# Reading a nanobody interface on a GIY-YIG nuclease family protein

The surface covered by the starting nanobody centred on exposed strands of the target, a GIY-YIG nuclease family protein from Gammaproteobacteria. These strands offered aromatic and aliphatic side chains and an accessible backbone, flanked by arginine-rich helical surface. All structures and binding outcomes here come from computation, and none was tested by experiment.

Target sequence: MPYFVYQITEPRQLELLQQFDSYKQARELARGKRAELGVNSAIQVRMIFARNNAEAEKLLSTPREERYIDEG

Starting nanobody: QVQLQESGGGLVQAGGSLRVSCAASGRTLDYYVMAWFRQAPGKEREFLAAMVGGEVLEYGDSVRGRFTISRDYAKNSVDLQLDGLRPEDTAVYYCAAVLIWSGEFTTSEFDYWGQGTQVTVSS

Here is the predicted structure of the unmutated complex.
């Protein structure tokens, strides 16, 4: 089940919503969650392809370089 | 972190075929969502195809049935086979990569981009 869908709230709290074998199912969940949250929500819904939950959370915990601060 | 290089572009007759490749340096592509986009002069970049982990995720509507995305493990590349080419397929073809994304294929979702390879289709 390599498609992980997370909800990310500030300050950087990660909640696994569900994992799937299918990209299409993961996409539909992500779209549904965004529709519930609304267009002005600060909550992000993100998808990751990984071997397992530990790997997905390791990727999410790796700092992303930001242009304002230090983005790539 | 990952650097992408497209190759395989060129001049081809209408109705012909061409294969473009996106090779990565420094990293395997196994867990990256890899996508192909193209940009014709005066137009925005257009999504063509995406894949991850050996699975095709989606094709753009304009190229469905004509273009095929695939993974070449020996070359550590993601390739796009372009069949049934038409003059309107003339564009710079870009590959792009991301690890964490929304699940949608807009240009803003992708962190890494190649420099592009020109495909020109003559009538």

Numbering runs sequentially along each chain, without an antibody scheme. In the nanobody's CDR1, Tyr31 lay against target Phe49, Ala50 and Arg51. CDR2 covered target Tyr3 and reached Tyr23 and Arg27. In CDR3, Ile100 and Trp101 sat along the target strand from Arg46 to Ile48, and the next residues met the helical surface.

Each mutant was compared with the reference, meaning the best design so far. Substitutions always refer to the binder.

## 1. Serine 102 to aspartate

Scored against the target, this CDR3 mutant showed essentially no change in predicted affinity. Position 102 hydrogen-bonded to target Arg34 through its backbone, which aspartate did equally well. The new carboxylate formed no salt bridge, although one appeared between binder Glu109 and target Arg46. The starting design remained the reference.

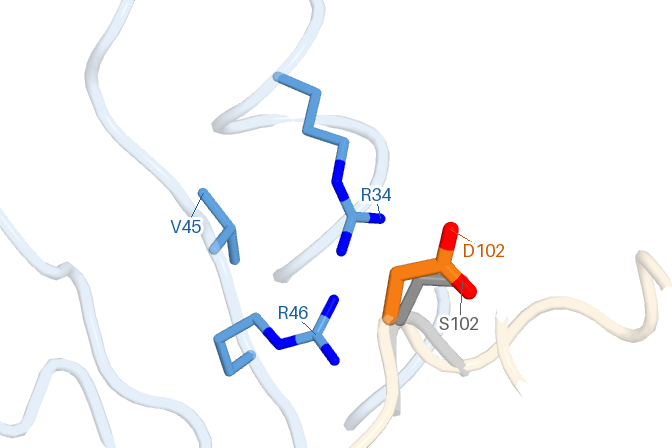
Serine 102 to aspartate near target Arg34 and Arg46, with the old side chain gray, the new one orange and target residues blue. These views use one predicted model apiece and draw its polar contacts as dashes; some don't hold up in repeat predictions, and the text doesn't count them.

## 2. Tyrosine 31 to asparagine, serine 102 to aspartate, glutamate 104 to valine

Under these substitutions, the modelled interface became much weaker. Asn31 traded the ring's packing for hydrogen bonds to target Glu55 and the backbone of target Phe49. Val104 could not keep the salt bridge to target Arg31. Since Asp102 had been neutral alone, the other substitutions were the likelier causes.

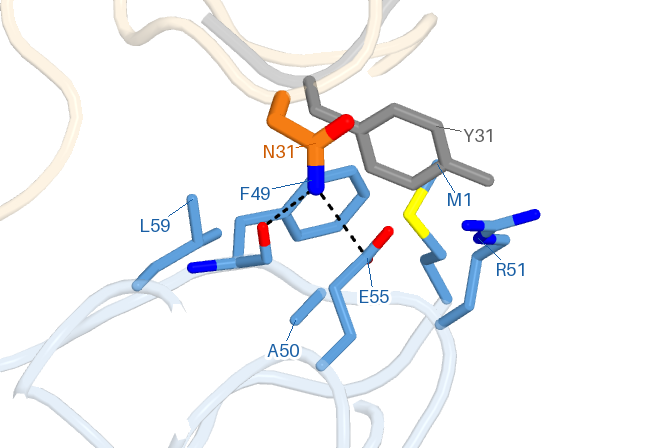
Tyrosine 31 to asparagine, beside target Phe49, Arg51 and Glu55.

## 3. Tyrosine 31 to threonine, glutamate 55 to aspartate, phenylalanine 105 to serine

For this mutant, predicted affinity declined sharply. No reliable bound arrangement emerged, so its contacts could not be read. The substitutions removed rings that had rested on target Phe49 and Tyr23 and shortened the side chain bonded to target Tyr3, any of which might have mattered.

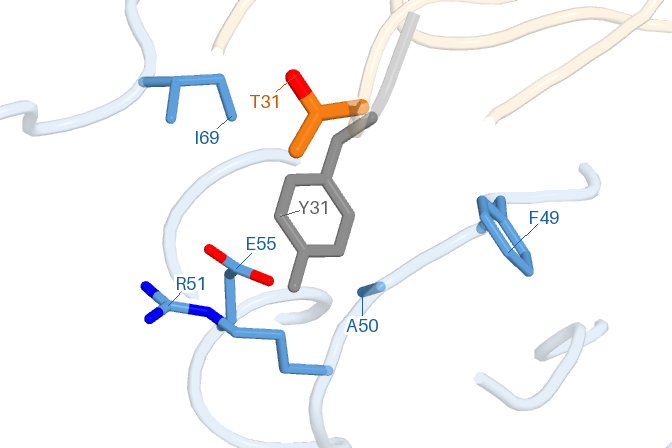
Tyrosine 31 to threonine, with target Phe49, Ala50 and Arg51.

## 4. Glutamate 58 to glutamine, serine 102 to proline, phenylalanine 105 to leucine

With these swapped in, the nanobody ended up a far weaker predicted binder. In CDR2, Gln58 reduced a salt bridge with target Arg27 to a hydrogen bond. Leu105 only grazed target Tyr23, where phenylalanine had packed, while Pro102 kept the backbone bond to target Arg34. The loss could not be assigned to any one change.

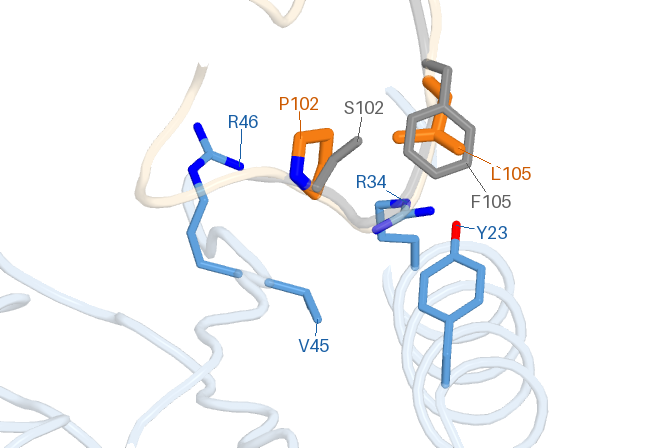
Serine 102 to proline and phenylalanine 105 to leucine, with target Tyr23 and Arg34.

## 5. Leucine 57 to valine, tryptophan 101 to methionine, phenylalanine 105 to tyrosine

Predicted target binding was greatly diminished. The shorter Val57 lost hold of target Tyr3 and Tyr23. Met101 retained backbone pairing with target Met47 but lacked the indole's packing on Tyr23, Met47 and Ile48. Tyr105 hydrogen-bonded to target Tyr23 and leaned on target Arg27, apparently too little to repay the lost hydrophobic surface.

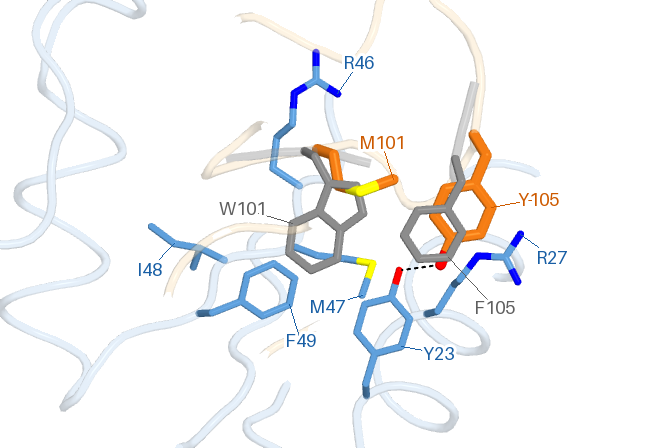
Tryptophan 101 to methionine and phenylalanine 105 to tyrosine, near target Tyr23, Arg27 and Met47.

## 6. Tryptophan 101 to phenylalanine, serine 102 to leucine, serine 108 to glycine

All told, this mutant was predicted to bind much more weakly. Phe101 still packed on target Tyr23 and Met47, but the smaller ring missed Ile48. Leu102 added packing on target Arg34 and Arg46, and position 108 made no lasting contact in either form. Packing on target Tyr3 and Phe49 also thinned, suggesting a shift beyond CDR3.

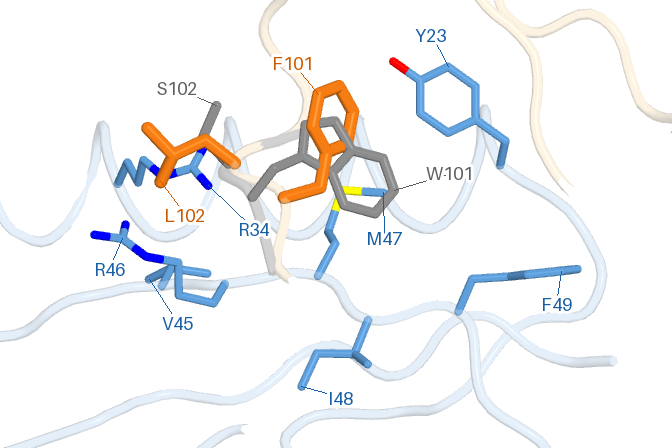
Tryptophan 101 to phenylalanine and serine 102 to leucine, among target Tyr23, Arg34, Met47 and Ile48.

## 7. Serine 102 to tryptophan

Scored against the target, this mutant showed a large loss in predicted affinity. The indole packed on target Arg34 and Arg46, but neighbouring binder Ile100 lost its backbone bond to Arg46. So large a side chain may have pushed the loop out of position: more contact at one residue need not improve an interface.

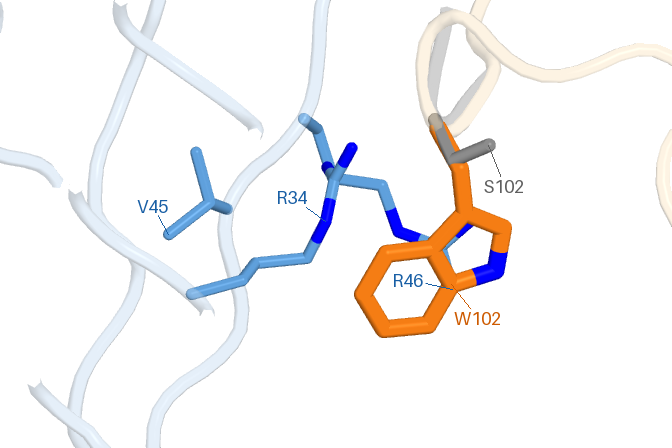
Serine 102 to tryptophan, beside target Arg34, Val45 and Arg46.

## 8. Tyrosine 31 to glutamate, glycine 53 to tryptophan, glutamate 104 to alanine

Under these changes, the predicted interface became far weaker, and the complex could not be modelled with confidence. Possible causes included an acid placed near target Glu55, a bulky ring where glycine had just brushed target Phe49, and removal of the partner for target Arg31.

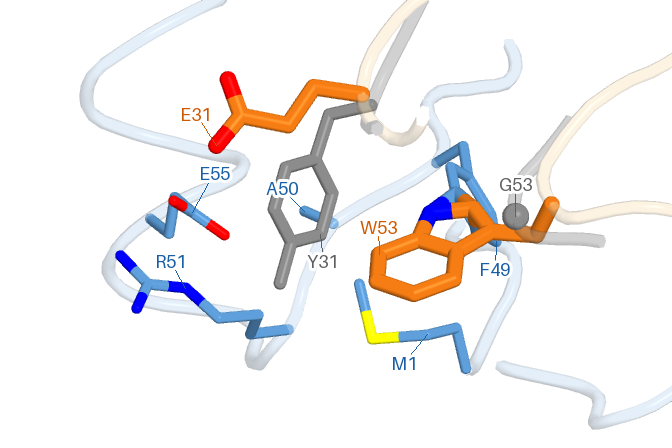
Tyrosine 31 to glutamate and glycine 53 to tryptophan, with target Phe49, Arg51 and Glu55.

## 9. Arginine 27 to leucine, tyrosine 31 to arginine, valine 52 to leucine

For this mutant, predicted affinity improved, and it became the reference. Binder Arg31 formed salt bridges with target Glu55 and Glu71 and packed on Met1 and Ile69, despite lying near the like charge of target Arg51. Leu52 kept valine's packing on target Tyr3 and Phe49. Leu27 lightly touched target Ile69 and Asp70, where arginine had made no stable contact.

Binder Thr28 now packed on target Ile69, paired with its backbone and hydrogen-bonded to the backbone of Glu71. This hold on the target's C-terminal tail plausibly outweighed the loss of some packing on target Tyr3 and of the backbone bond from binder Ile100 to target Arg46. No substitution could be credited alone.

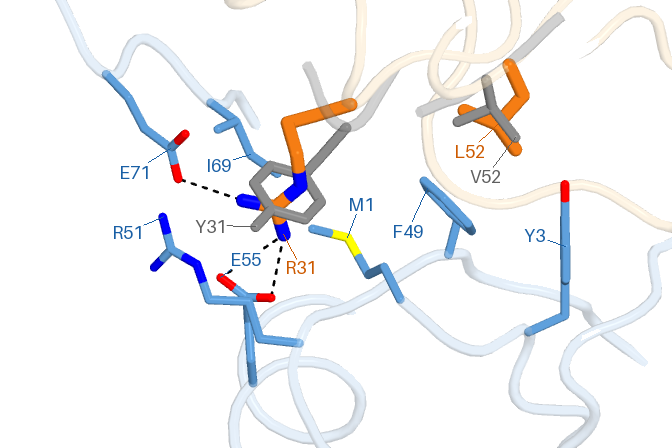
Tyrosine 31 to arginine and valine 52 to leucine, with target Tyr3, Phe49, Glu55, Ile69 and Glu71.

## 10. Leucine 27 to tyrosine

With tyrosine swapped in, the nanobody ended up a weaker predicted binder. The ring packed on target Tyr68, Ile69 and Asp70, more extensively than leucine had. However, binder Thr28 lost its backbone bonds to the tail and its packing on Ile69, suggesting that the ring had displaced the tail.

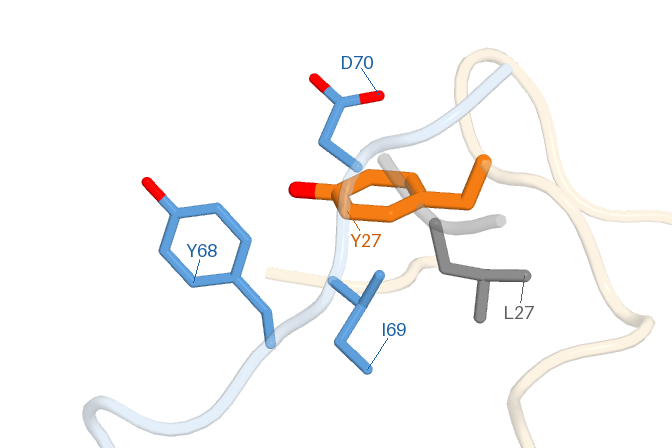
Leucine 27 to tyrosine, against target Tyr68, Ile69 and Asp70.

## 11. Arginine 31 to lysine, glycine 53 to asparagine, tyrosine 112 to valine

Predicted binding was greatly diminished. Lys31 kept the positive charge but not the salt bridges, and scarcely reached target Glu71; arginine's longer, forked side chain may have been needed. Asn53 packed on target Phe49. In CDR3, Val112 exchanged a hydrogen bond to the backbone of target Arg67 for packing on Tyr68. Binder Thr28 again lost the tail.

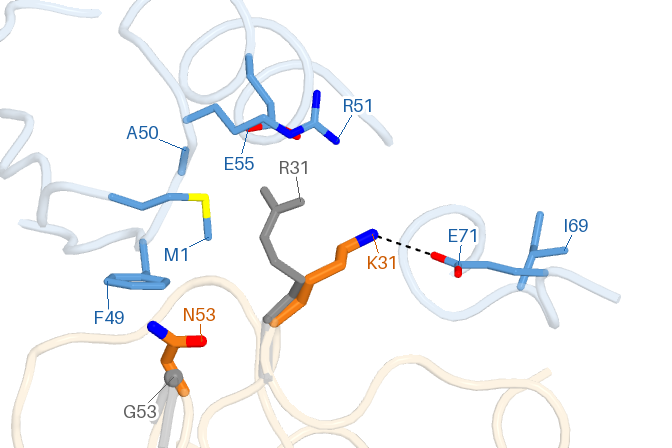
Arginine 31 to lysine and glycine 53 to asparagine, near target Phe49, Glu55 and Glu71.

## 12. Leucine 99 to asparagine

All told, this CDR3 mutant was predicted to bind more weakly. Leu99 had packed on target Arg67, Tyr68 and Ile69, whereas asparagine offered only a hydrogen bond to Arg67. Binder Thr28 also let go, so the hydrophobic leucine probably held the tail where CDR1 could pair with it.

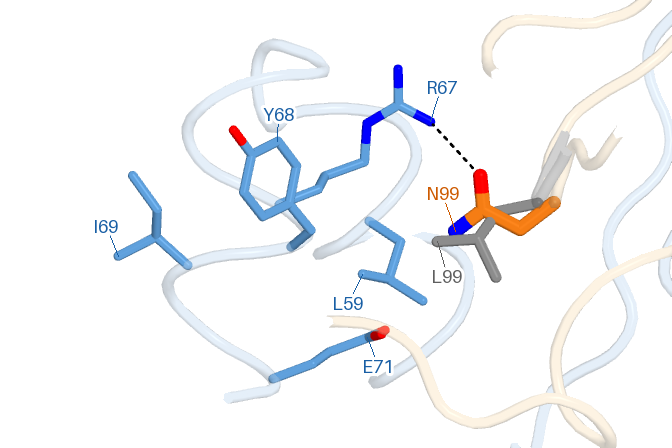
Leucine 99 to asparagine, with target Arg67, Tyr68 and Ile69.

## 13. Glycine 26 to threonine

Scored against the target, this CDR1 mutant lost predicted affinity. Glycine had skimmed target Tyr68, Ile69 and Asp70; threonine brushed only Asp70. Binder Thr28 stopped packing on Ile69, and binder Glu55 lost its bond to target Tyr3. A branched side chain may have restricted a loop shape that glycine allowed.

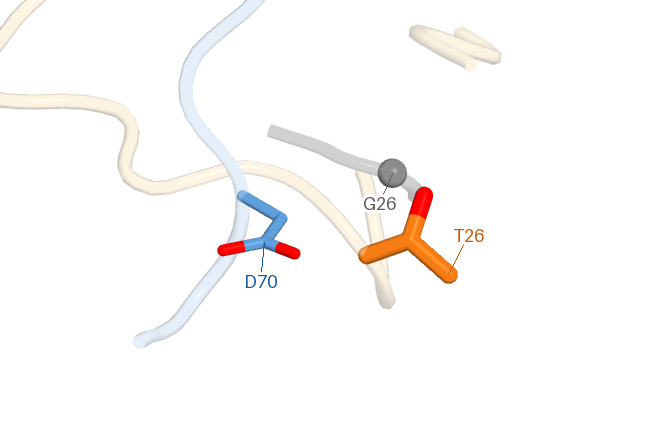
Glycine 26 to threonine, near target Asp70.

## 14. Arginine 31 to tyrosine, serine 102 to glutamine, tyrosine 112 to glutamate

Under these substitutions, the modelled interface became much weaker. Tyr31 packed on target Met1, Arg51 and Ile69 and hydrogen-bonded to Arg51, but could not form salt bridges with target Glu55 and Glu71. Glu112 lost the bond to the backbone of target Arg67, while Gln102 added packing on target Arg46. A looser hold on the tail was a plausible cause.

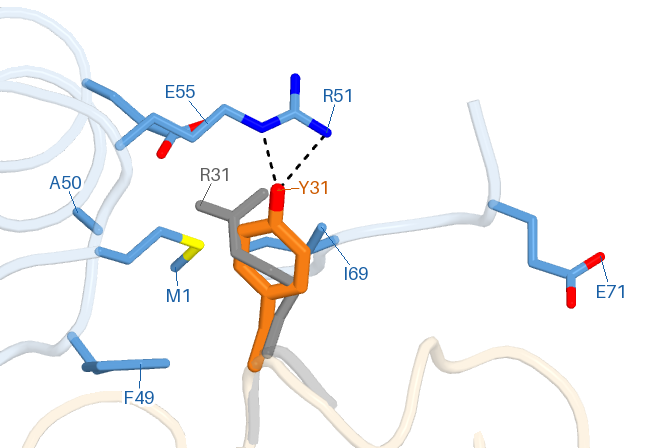
Arginine 31 to tyrosine, among target Met1, Arg51, Glu55 and Glu71.

## 15. Aspartate 30 to leucine

For this CDR1 mutant, predicted affinity declined. Both side chains made only glancing contact with target Phe49, and nothing else changed, so the contacts did not explain the loss.

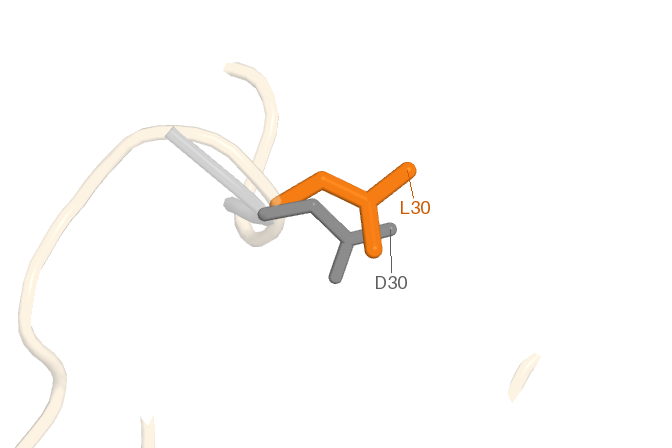
Aspartate 30 to leucine, with no target residue close enough to be drawn.

## 16. Leucine 52 to isoleucine

With isoleucine swapped in, the nanobody was predicted to bind much like the reference, which stayed in place. Both isomers packed on target Tyr3 and Phe49, suggesting that this aromatic patch tolerated either branching pattern.

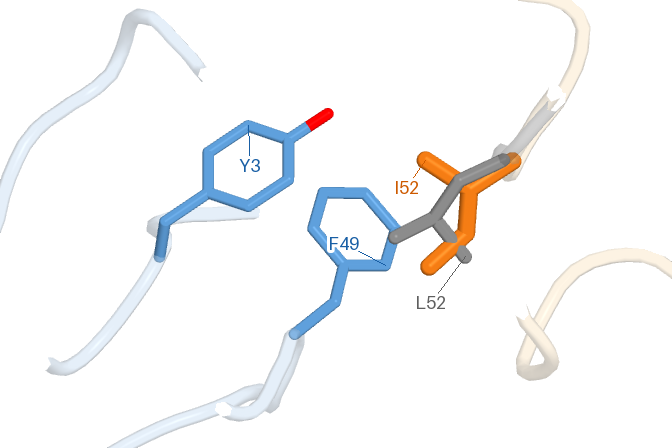
Leucine 52 to isoleucine, against target Tyr3 and Phe49.

## 17. Tyrosine 32 to phenylalanine, leucine 52 to arginine, leucine 57 to alanine

Predicted binding was greatly diminished. Phe32 still packed on target Ile69 but lacked the hydroxyl that had bonded to its backbone, and binder Thr28 lost Ile69 as well. Arg52 kept its packing and hydrogen-bonded to target Tyr3, yet brought charge into an aromatic patch, and binder Glu55 lost its own bond there. Ala57 still touched target Tyr23. The individual costs could not be separated.

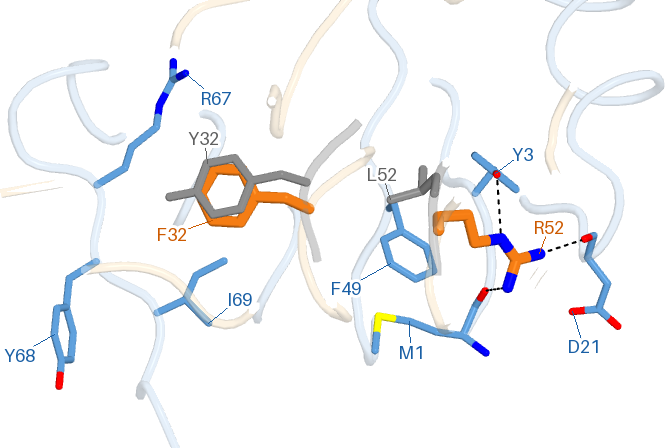
Leucine 52 to arginine and tyrosine 32 to phenylalanine, with target Tyr3, Phe49 and Ile69.

## 18. Leucine 52 to phenylalanine, glutamate 55 to threonine, phenylalanine 105 to tyrosine

All told, this mutant was predicted to bind far more weakly. Phe52 packed on target Met1 and Phe49 but left Tyr3, and the short Thr55 lost the hydrogen bond to Tyr3. Tyr105 replaced packing on target Tyr23 with a hydrogen bond. Salt bridges from binder Arg31 and Glu58 also broke, suggesting that the binder had shifted.

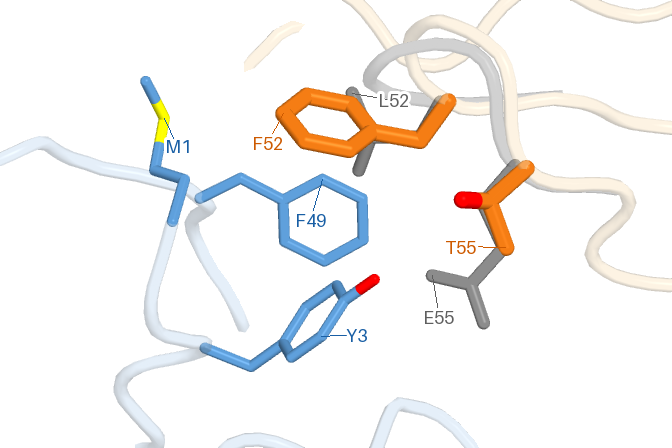
Leucine 52 to phenylalanine and glutamate 55 to threonine, near target Met1, Tyr3 and Phe49.

## 19. Serine 102 to proline

Scored against the target, this mutant gained predicted affinity and became the reference. Proline kept the backbone bond to target Arg34 and added packing on it. Binder Trp101 left target Tyr23 and gained Ile48, while binder Glu58 gained packing on Tyr23 and a salt bridge with target Arg31.

The compact ring may have steadied CDR3 without tryptophan's bulk. Proline had also appeared in mutant 4, whose loss therefore probably reflected the accompanying substitutions or the earlier background.

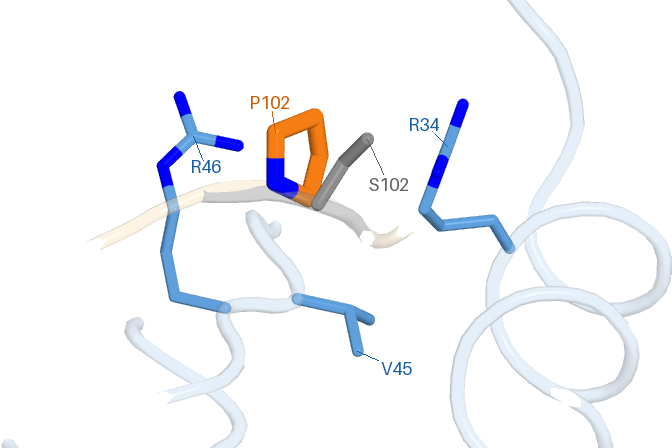
Serine 102 to proline, beside target Arg34, Val45 and Arg46.

## What the predictions favor on this target

The best design overall was mutant 19, which carried arginine 27 to leucine, tyrosine 31 to arginine, valine 52 to leucine and serine 102 to proline. Its interface was modelled confidently, and its predicted binding far exceeded that of the start.

Final nanobody: QVQLQESGGGLVQAGGSLRVSCAASGLTLDRYVMAWFRQAPGKEREFLAAMLGGEVLEYGDSVRGRFTISRDYAKNSVDLQLDGLRPEDTAVYYCAAVLIWPGEFTTSEFDYWGQGTQVTVSS

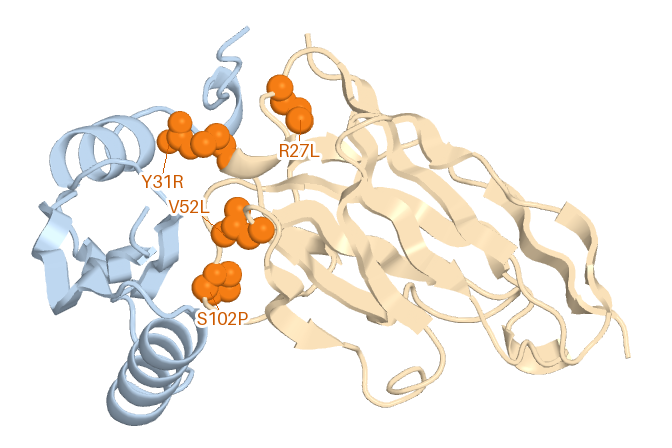
The final complex, with the target pale blue, the binder pale orange and side chains that differ from the start as orange spheres.

On the target's strands, the predictions favored hydrophobic cover: binder Ile100 and Trp101 over target Ile48, with backbone pairing to Met47, and leucine or isoleucine at binder 52 against target Tyr3 and Phe49. On the helices, they favored binder Glu58 and Glu104 facing target Arg27 and Arg31, and proline at binder 102 against target Arg34.

At the target's tail, they favored binder Thr28 and Tyr32 bonding to the backbone, hydrophobic Leu99 as support, and binder Arg31 reaching target Glu55 and Glu71, although several of these were never varied alone.

The clearest things to avoid were tryptophan at binder 102, tyrosine at 27, threonine at 26, leucine at 30 and asparagine at 99. Above all, the predictions disfavored new local contacts that came at the cost of backbone pairing with the tail.